The surface this binder covers on FliJ, a flagellar protein from Gammaproteobacteria, is mostly helical, with aromatic and leucine side chains set among charged and polar ones. The binder, a 72-residue minibinder, lays its second and third helices against it. Every structure and binding outcome here is computed, and none is measured.

Target sequence: MSRLARLQAVLGRMREVERQAGERLAAGEAQRAAHAQSLADLHRYAGEYRLRGQVGAIAAGSLREHQQFVARLEQLAISQEQALLAAERTCAQLRAEWVSQRQRSEGLQRLIERQRAQGRQRQERQEQRALDDWVNGRPPVAALGEV

Starting binder: MTIEELEKEFRDIIKNSKSKEEFVDKAFKLISKLIRFIDNPDNSDEDKQKALKMVKILLKMHLAAMKEIDNQ

The two are predicted to dock like this:
């Protein structure tokens, strides 16, 4: 197996690892978004219930129960904020892992591109030497073996 | 209380409440149970997410029912 073929096989493995890291990041971002939406919904509902108490929609004898209910919603929102913060930390970690793997894949791809360019330059020099030898009547070694 | 018992109560309240007043009372009590379930560290994250989904549905329906009762 040539060095270039071996490097391309390694790049293929690195791209698969990069893809898997990208999938984990996408799943983490979906989970963070779900937590963010749940928290936004809870804030909206707590606000609507609080407004009912402020505009006098609640009979005086029921106000204490209403205030306890709103307090429970606010306690739940605090708990869900902690869940969102944890999901955000997980996303930051997954993003850093994906960026790191992408940088490794890109670095190897640039190395492979340099190896290909050097190979083309060597091939072009060999072809020019073979052409020069033909013009000057000095056949290349490989041409001596041809029928 | 288990998540399965809470889910059964959720379906029963939605299916079998005979008036908006009955629904409001039962929904308020179930939301309180679900919040305690979510706050209990012994419950799995999977079950807490199920409970949270039920809380959000009940909050929307409870608010709508309360507004309709106010218009009587």
């Amino acid at each position: 197996m040539s060095r270039l073929a071996r490097l391309q096989a390694v790049l293929g493995r690195m791209r698969e690892v990069e893809r898997q890291a990208g999938e984990r990041l996408a799943a983490g971002e979906a989970q963070r978004a779900a937590h963010a939406q749940s928290l936004a919904d809870l804030h909206r509902y707590a606000g609507e219930y609080r407004l009912r108490g402020q505009v006098g929609a609640i009979a005086a004898g029921s106000l204490r129960e209403h205030q306890q209910f709103v307090a429970r919603l606010e306690q739940l929102a605090i708990s869900q904020e902690q869940a969102l913060l944890a999901a955000e930390r997980t996303c930051a970690q997954l993003r850093a892992e994906w960026v790191s793997q992408r940088q490794r894949s890109e670095g190897l791809q640039r190395l492979i591109e340099r190896q290909r360019a050097q190979g083309r330059q060597r091939q072009e020099r060999q072809e020019q030497r073979a052409l020069d030898d033909w013009v000057n009547g000095r056949p290349p070694v490989a041409a001596l073996g041809e029928v | 209380m288990t998540i399965e018992e809470l889910e059964k109560e959720f379906r029963d309240i939605i299916k079998n409440s005979k008036s908006k007043e009955e629904f409001v009372d039962k929904a308020f009590k179930l939301i309180s149970k679900l919040i305690r379930f979510i706050d209990n560290p012994d419950n799995s994250d999977e079950d807490k997410q199920k409970a949270l989904k039920m809380v959000k549905i009940l909050l929307k329906m409870h608010l709508a029912a309360m507004k309709e009762i106010d218009n009587q």

Each mutant is made from the working design, the best so far, and compared with it.

## Positions 52 and 63

Would asparagine in place of Leu52, with arginine in place of Leu63, be predicted to mature affinity? No, predicted affinity erodes severely. In the binder's third helix, Leu52 rests against the target's Gln80, and Leu63 against its Glu48 and Tyr49. The mutant has no reliable docked structure. Losing nonpolar packing is a plausible cause, but either substitution could be responsible.

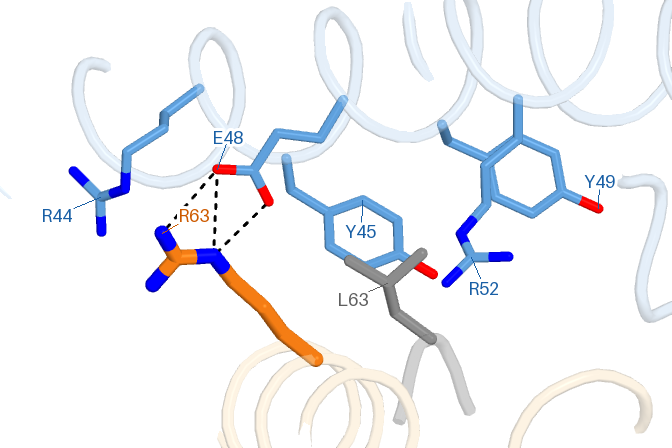
Arginine in place of Leu63 near the target's Tyr45, Glu48 and Tyr49, with the old side chain gray, the new one orange and target residues blue. In every panel, a dashed line is a polar contact in that particular model; some don't hold up in repeat predictions, and the text doesn't count them.

## Positions 59 and 70

Does arginine in place of Leu59, with leucine in place of Asp70, hurt or help predicted binding? It hurts badly. The binder's Leu59 sits among the target's Tyr45, Tyr49, Phe69 and Leu73, while Asp70, farther along the third helix, forms a salt bridge with the target's Arg52. No convincing complex emerges, perhaps because a charge enters a hydrophobic pocket just as an ion pair is removed.

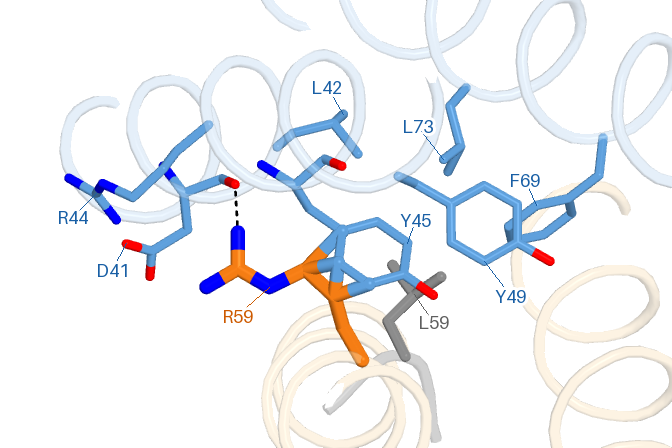
Arginine in place of Leu59, with the target's Tyr45, Tyr49, Phe69 and Leu73.

## Position 59

Does tyrosine in place of Leu59 make a better or a worse predicted binder? A far worse one. The leucine's fit in the target's aromatic pocket gives way to an uncertain placement of the whole binder. This substitution acts alone, so the position clearly matters to the prediction. A rigid ring with a polar hydroxyl probably suits the space poorly.

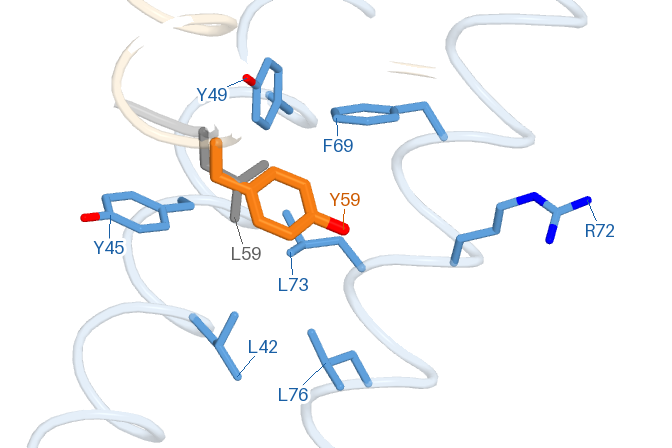
Tyrosine in place of Leu59, with the target's Tyr45, Tyr49, Phe69 and Leu73.

## Positions 28 and 67

With tryptophan in place of both Phe28 and Lys67, is the mutant expected to bind more tightly or more loosely? Neither; it is predicted to bind about as well. In the second helix, Trp28 keeps the phenylalanine's contact with the target's Phe69 and reaches Glu65 and His66. Trp67, like the lysine, only grazes the target. The added bulk brings no net gain, and the working design stays.

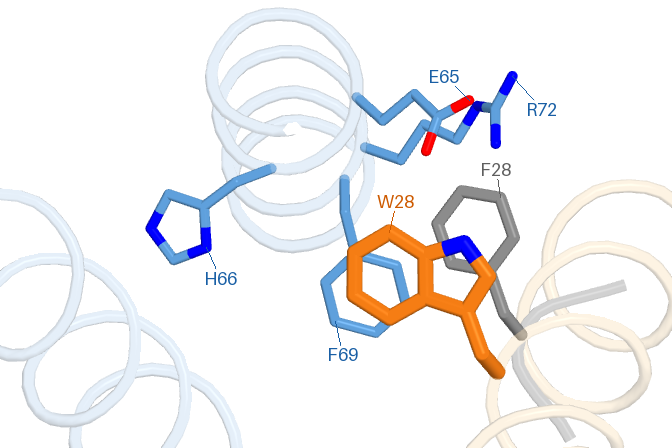
Tryptophan in place of Phe28, with the target's Glu65, His66 and Phe69.

## Positions 28 and 52

Does serine in place of Phe28, with glutamine in place of Leu52, compromise predicted binding? Yes, it does. Ser28 still touches the target's Phe69, though with less surface to offer. Gln52 loses the leucine's hold on the target's Gln80 and finds no lasting partner. Thinner packing at either site could explain the decline.

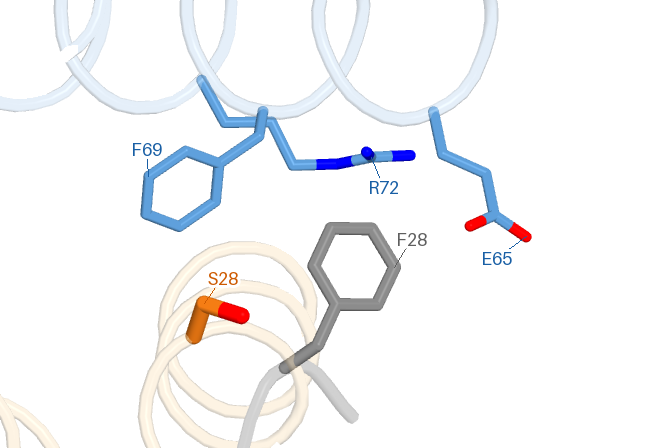
Serine in place of Phe28, with the target's Glu65, Phe69 and Arg72.

## Position 32

Would threonine in place of Ser32 be expected to mature affinity? No, predicted affinity stays flat. The binder's serine only brushes the target's Arg72, while threonine, with its extra methyl group, packs against it. That contact seems too modest to matter, and the substitution is not kept.

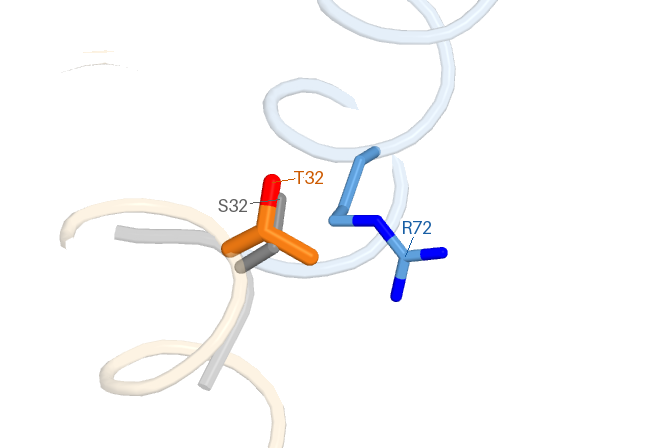
Threonine in place of Ser32, beside the target's Arg72.

## Positions 32 and 59

Does proline in place of Ser32, with arginine in place of Leu59, hurt or help modelled binding? It hurts greatly. Neither the light touch on the target's Arg72 nor the packing in its aromatic pocket can be traced, because the mutant has no dependable pose. Proline may disturb the binder's second helix, and arginine would again bring charge into the pocket.

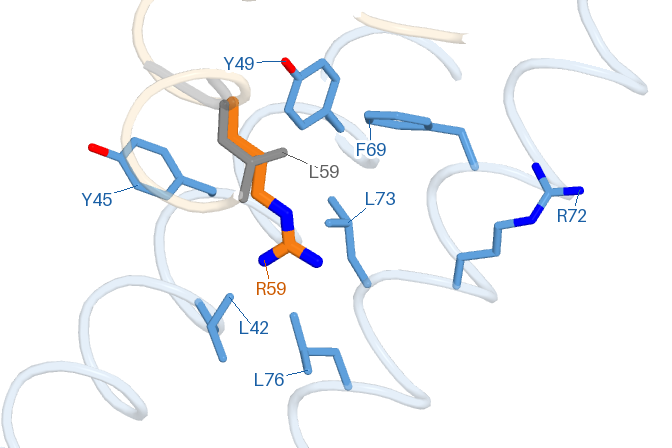
Arginine in place of Leu59, laid onto the earlier design's pose, with the target's Tyr45, Tyr49, Phe69 and Leu73.

## Positions 59 and 63

Is the predicted binder better or worse with valine in place of Leu59 and tyrosine in place of Leu63? It is worse. The shorter Val59 keeps the target's Tyr45 but loses Tyr49, Phe69 and Leu73. Tyr63 keeps the target's Glu48 but also loses Tyr49. Hydrophobic character alone appears insufficient here, and shape probably counts too.

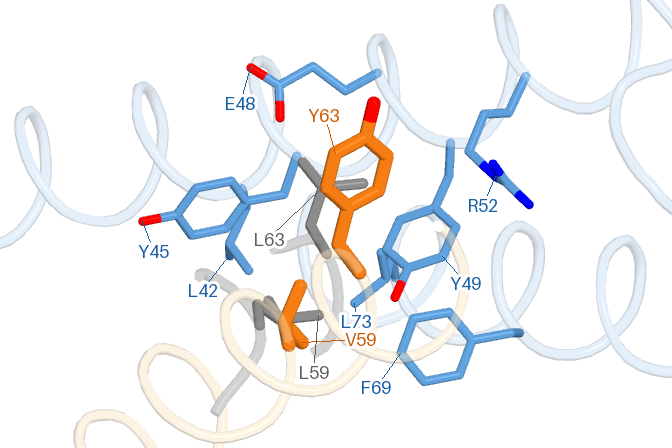
Valine in place of Leu59 and tyrosine in place of Leu63, with the target's Tyr45, Glu48, Tyr49 and Phe69.

## Position 31

Does valine in place of Ile31 give tighter or looser predicted binding? Neither; it is about the same. Both side chains pack against the target's Phe69, so the extra carbon seems dispensable. The binder's Ile35 slips off the target's Leu76 at no evident cost. The working design keeps isoleucine.

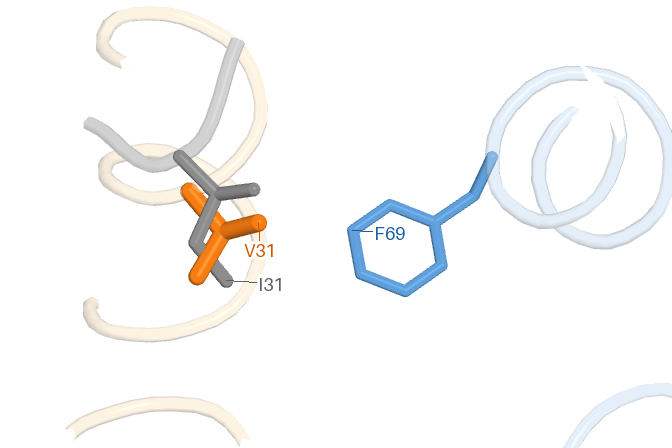
Valine in place of Ile31, beside the target's Phe69.

## Position 52

Does proline in place of Leu52 compromise predicted binding? Yes, it compromises it. Pro52 still meets the target's Gln80, but the binder's Lys56 loses its hydrogen bond to the target's Ser38 while settling against Asp41. Proline has less reach than leucine and cannot donate a backbone hydrogen bond, so it may unsettle this part of the third helix.

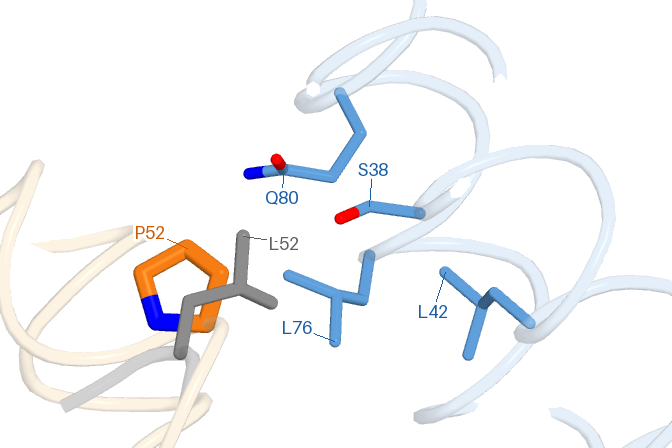
Proline in place of Leu52, with the target's Ser38, Leu42 and Gln80.

## Position 36

Would aspartate in place of Arg36 count as affinity-maturing in the predictions? Yes, predicted affinity improves. The binder's arginine holds a positive charge close to the target's Arg72. Aspartate turns that likely repulsion into a salt bridge, and the binder's nearby Asp39 now pairs with Arg72 too. This mutant becomes the working design.

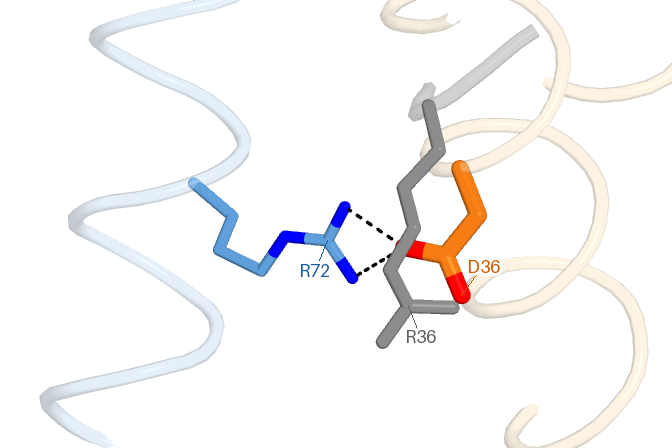
Aspartate in place of Arg36, beside the target's Arg72.

## Positions 38 and 70

Does leucine in place of Ile38, with valine in place of Asp70, hurt or help computed binding? It hurts. Leu38 packs on the target's Leu76 as isoleucine does. Val70 touches the target's Val55 but gives up the salt bridge to Arg52, which loses the binder's Met66 as well and now faces the like charge of its Lys67. The broken ion pair is the likelier cause, though it is not tested alone.

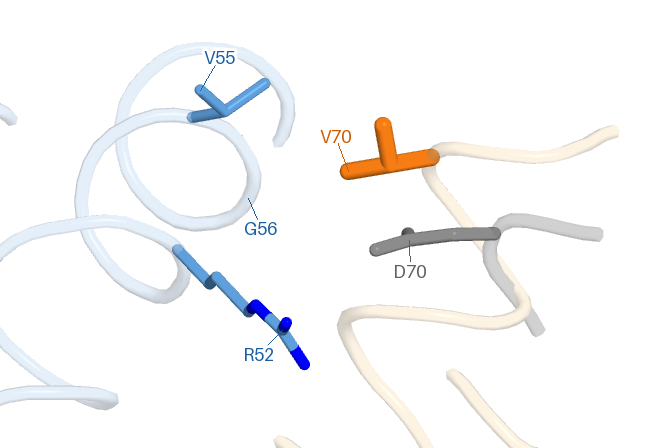
Valine in place of Asp70, with the target's Arg52, Val55 and Gly56.

## Positions 28 and 52

Do valine in place of Phe28 and serine in place of Leu52 make a better or a worse predicted binder? A worse one. Val28 stays on the target's Phe69. Ser52 trades the leucine's packing on the target's Leu42 and Gln80 for a hydrogen bond to Gln80, and the binder's Lys56 leaves the target's Ser38. The new polar contact apparently cannot offset the losses.

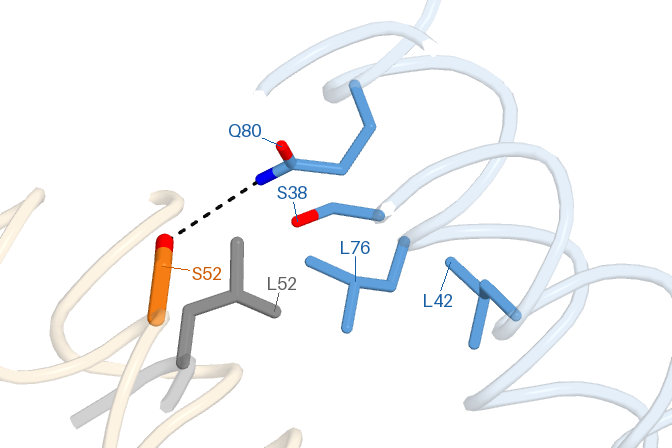
Serine in place of Leu52, with the target's Ser38, Leu42 and Gln80.

## Positions 35 and 59

With threonine in place of Ile35 and glutamate in place of Leu59, should we expect tighter or looser binding? Looser, by prediction. Thr35 preserves the contact with the target's Arg72, but Glu59 retains only Tyr45 from the leucine's pocket. Salt bridges from the binder's Asp39 and Lys56 also disappear. A carboxylate is costly to bury, which may explain why it leaves the pocket poorly filled.

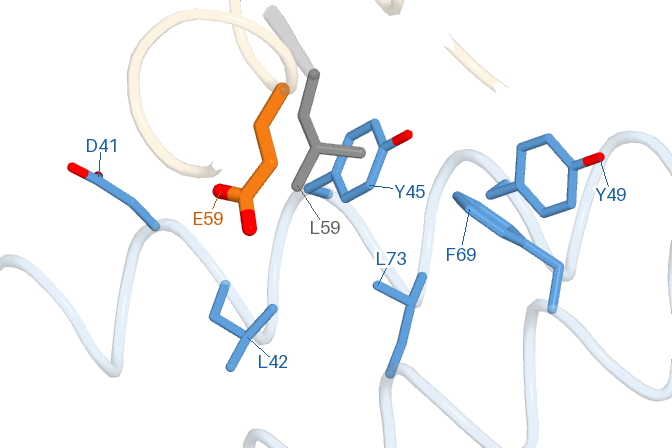
Glutamate in place of Leu59, with the target's Tyr45, Tyr49, Phe69 and Leu73.

## Positions 39 and 56

Does leucine in place of Asp39, with arginine in place of Lys56, compromise predicted binding? No, it is an improvement. Leu39 gives up a salt bridge to the target's Arg72 and packs on Gln75. Arg56 keeps the lysine's hydrogen bond to the target's Ser38 and salt bridge to Asp41. The binder's Ile35 also gains the target's Leu73 and Leu76, so better packing may be the reason. Both substitutions enter the working design, with the credit undivided.

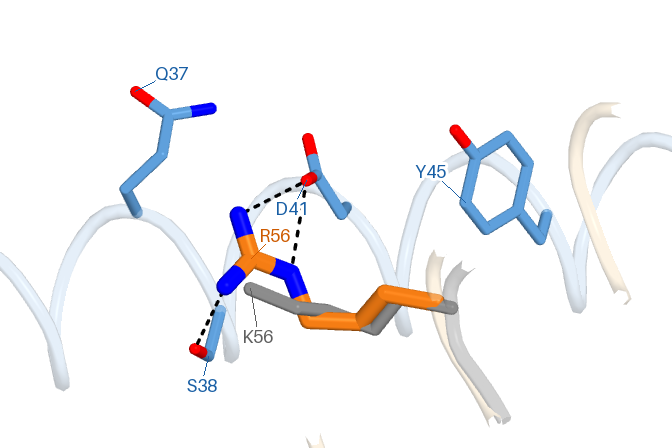
Arginine in place of Lys56, with the target's Gln37, Ser38 and Asp41.

## Positions 28 and 62

Would lysine in place of Phe28, with arginine in place of His62, be predicted to mature affinity? Yes, it matures predicted affinity. Lys28 still lies against the target's Phe69 and forms a salt bridge with Glu65, suiting a spot that is both nonpolar and acidic. Arg62 loses the histidine's hydrogen bond to the target's Tyr49 and makes only glancing contact, while the backbone at the binder's Leu59 gains a bond to that tyrosine. The salt bridge may drive the gain, but neither substitution is isolated. Both are carried forward.

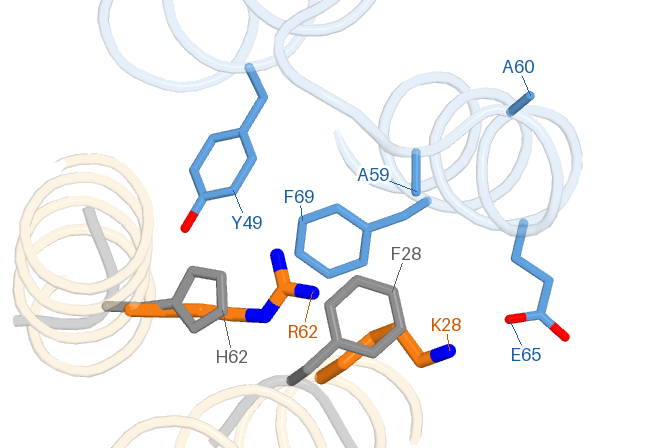
Lysine in place of Phe28 and arginine in place of His62, with the target's Tyr49, Glu65 and Phe69.

## Positions 35 and 39

Does valine in place of Ile35, with phenylalanine in place of Leu39, hurt or help predicted binding? Neither. Val35 draws back from the target's Arg72 and Leu76, while Phe39 spreads beyond Gln75 onto Arg72, Leu76 and Ser79. The larger residue may replace what the smaller gives up. The working design is unchanged.

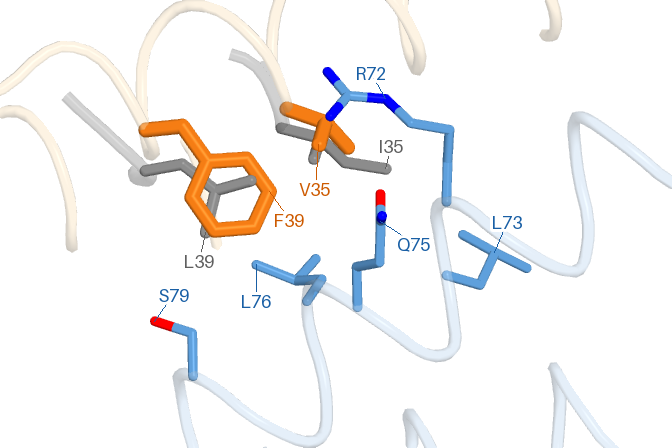
Valine in place of Ile35 and phenylalanine in place of Leu39, with the target's Arg72, Gln75, Leu76 and Ser79.

## Positions 59 and 60

Is the predicted binder better or worse with phenylalanine in place of Leu59 and arginine in place of Lys60? It is worse. Phe59 touches the same pocket residues as leucine, and Arg60 stays on the target's Tyr45. However, backbone hydrogen bonds from binder positions 59 and 63 to the target's Tyr49 vanish, as does the salt bridge from the binder's Lys67 to Glu48. Although the binder's Arg62 gains a bond to Tyr49, the ring may nudge the helix out of place.

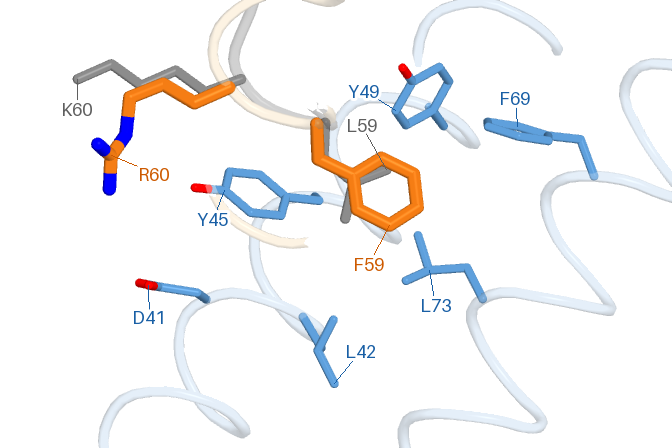
Phenylalanine in place of Leu59 and arginine in place of Lys60, with the target's Tyr45, Tyr49, Phe69 and Leu73.

## What the target asks of a binder

The best design carries Lys28, Asp36, Leu39, Arg56 and Arg62. It is predicted to bind far better than the start, with a confidently modelled interface.

Final binder: MTIEELEKEFRDIIKNSKSKEEFVDKAKKLISKLIDFILNPDNSDEDKQKALKMVRILLKMRLAAMKEIDNQ

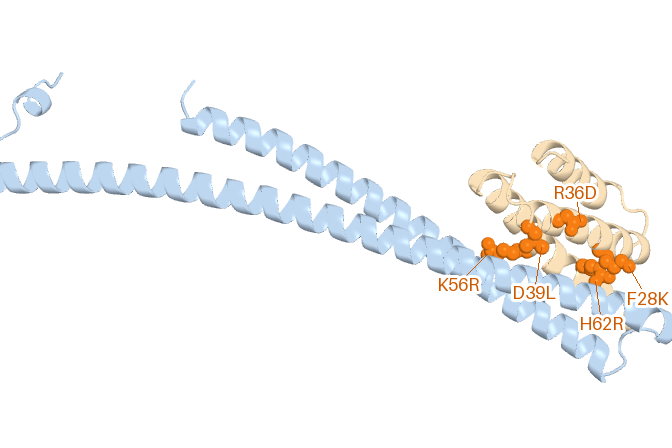
The final complex, with the target pale blue, the binder pale orange and side chains that differ from the start as orange spheres.

The predictions favor leucine at binder position 59, among the target's Tyr45, Tyr49, Phe69 and Leu73. Every mutant replacing it fares worse, though only tyrosine is tried alone. They also favor keeping the binder's Leu52 against the target's Gln80 and its Leu63 against Tyr49. On the second helix, nonpolar side chains at 31, 35, 38 and 39 cover the target's Phe69, Arg72, Gln75 and Leu76, with some latitude in size.

Around this core, the predictions favor complementary charges: acids at binder positions 36 and 70 for the target's Arg72 and Arg52, and long basic side chains at 28, 56 and 67 for its Glu65, Asp41 and Glu48. Position 36 offers the clearest evidence. They disfavor a positive charge there, charged or aromatic residues at 59, proline or polar residues at 52, and loss of the acid at 70.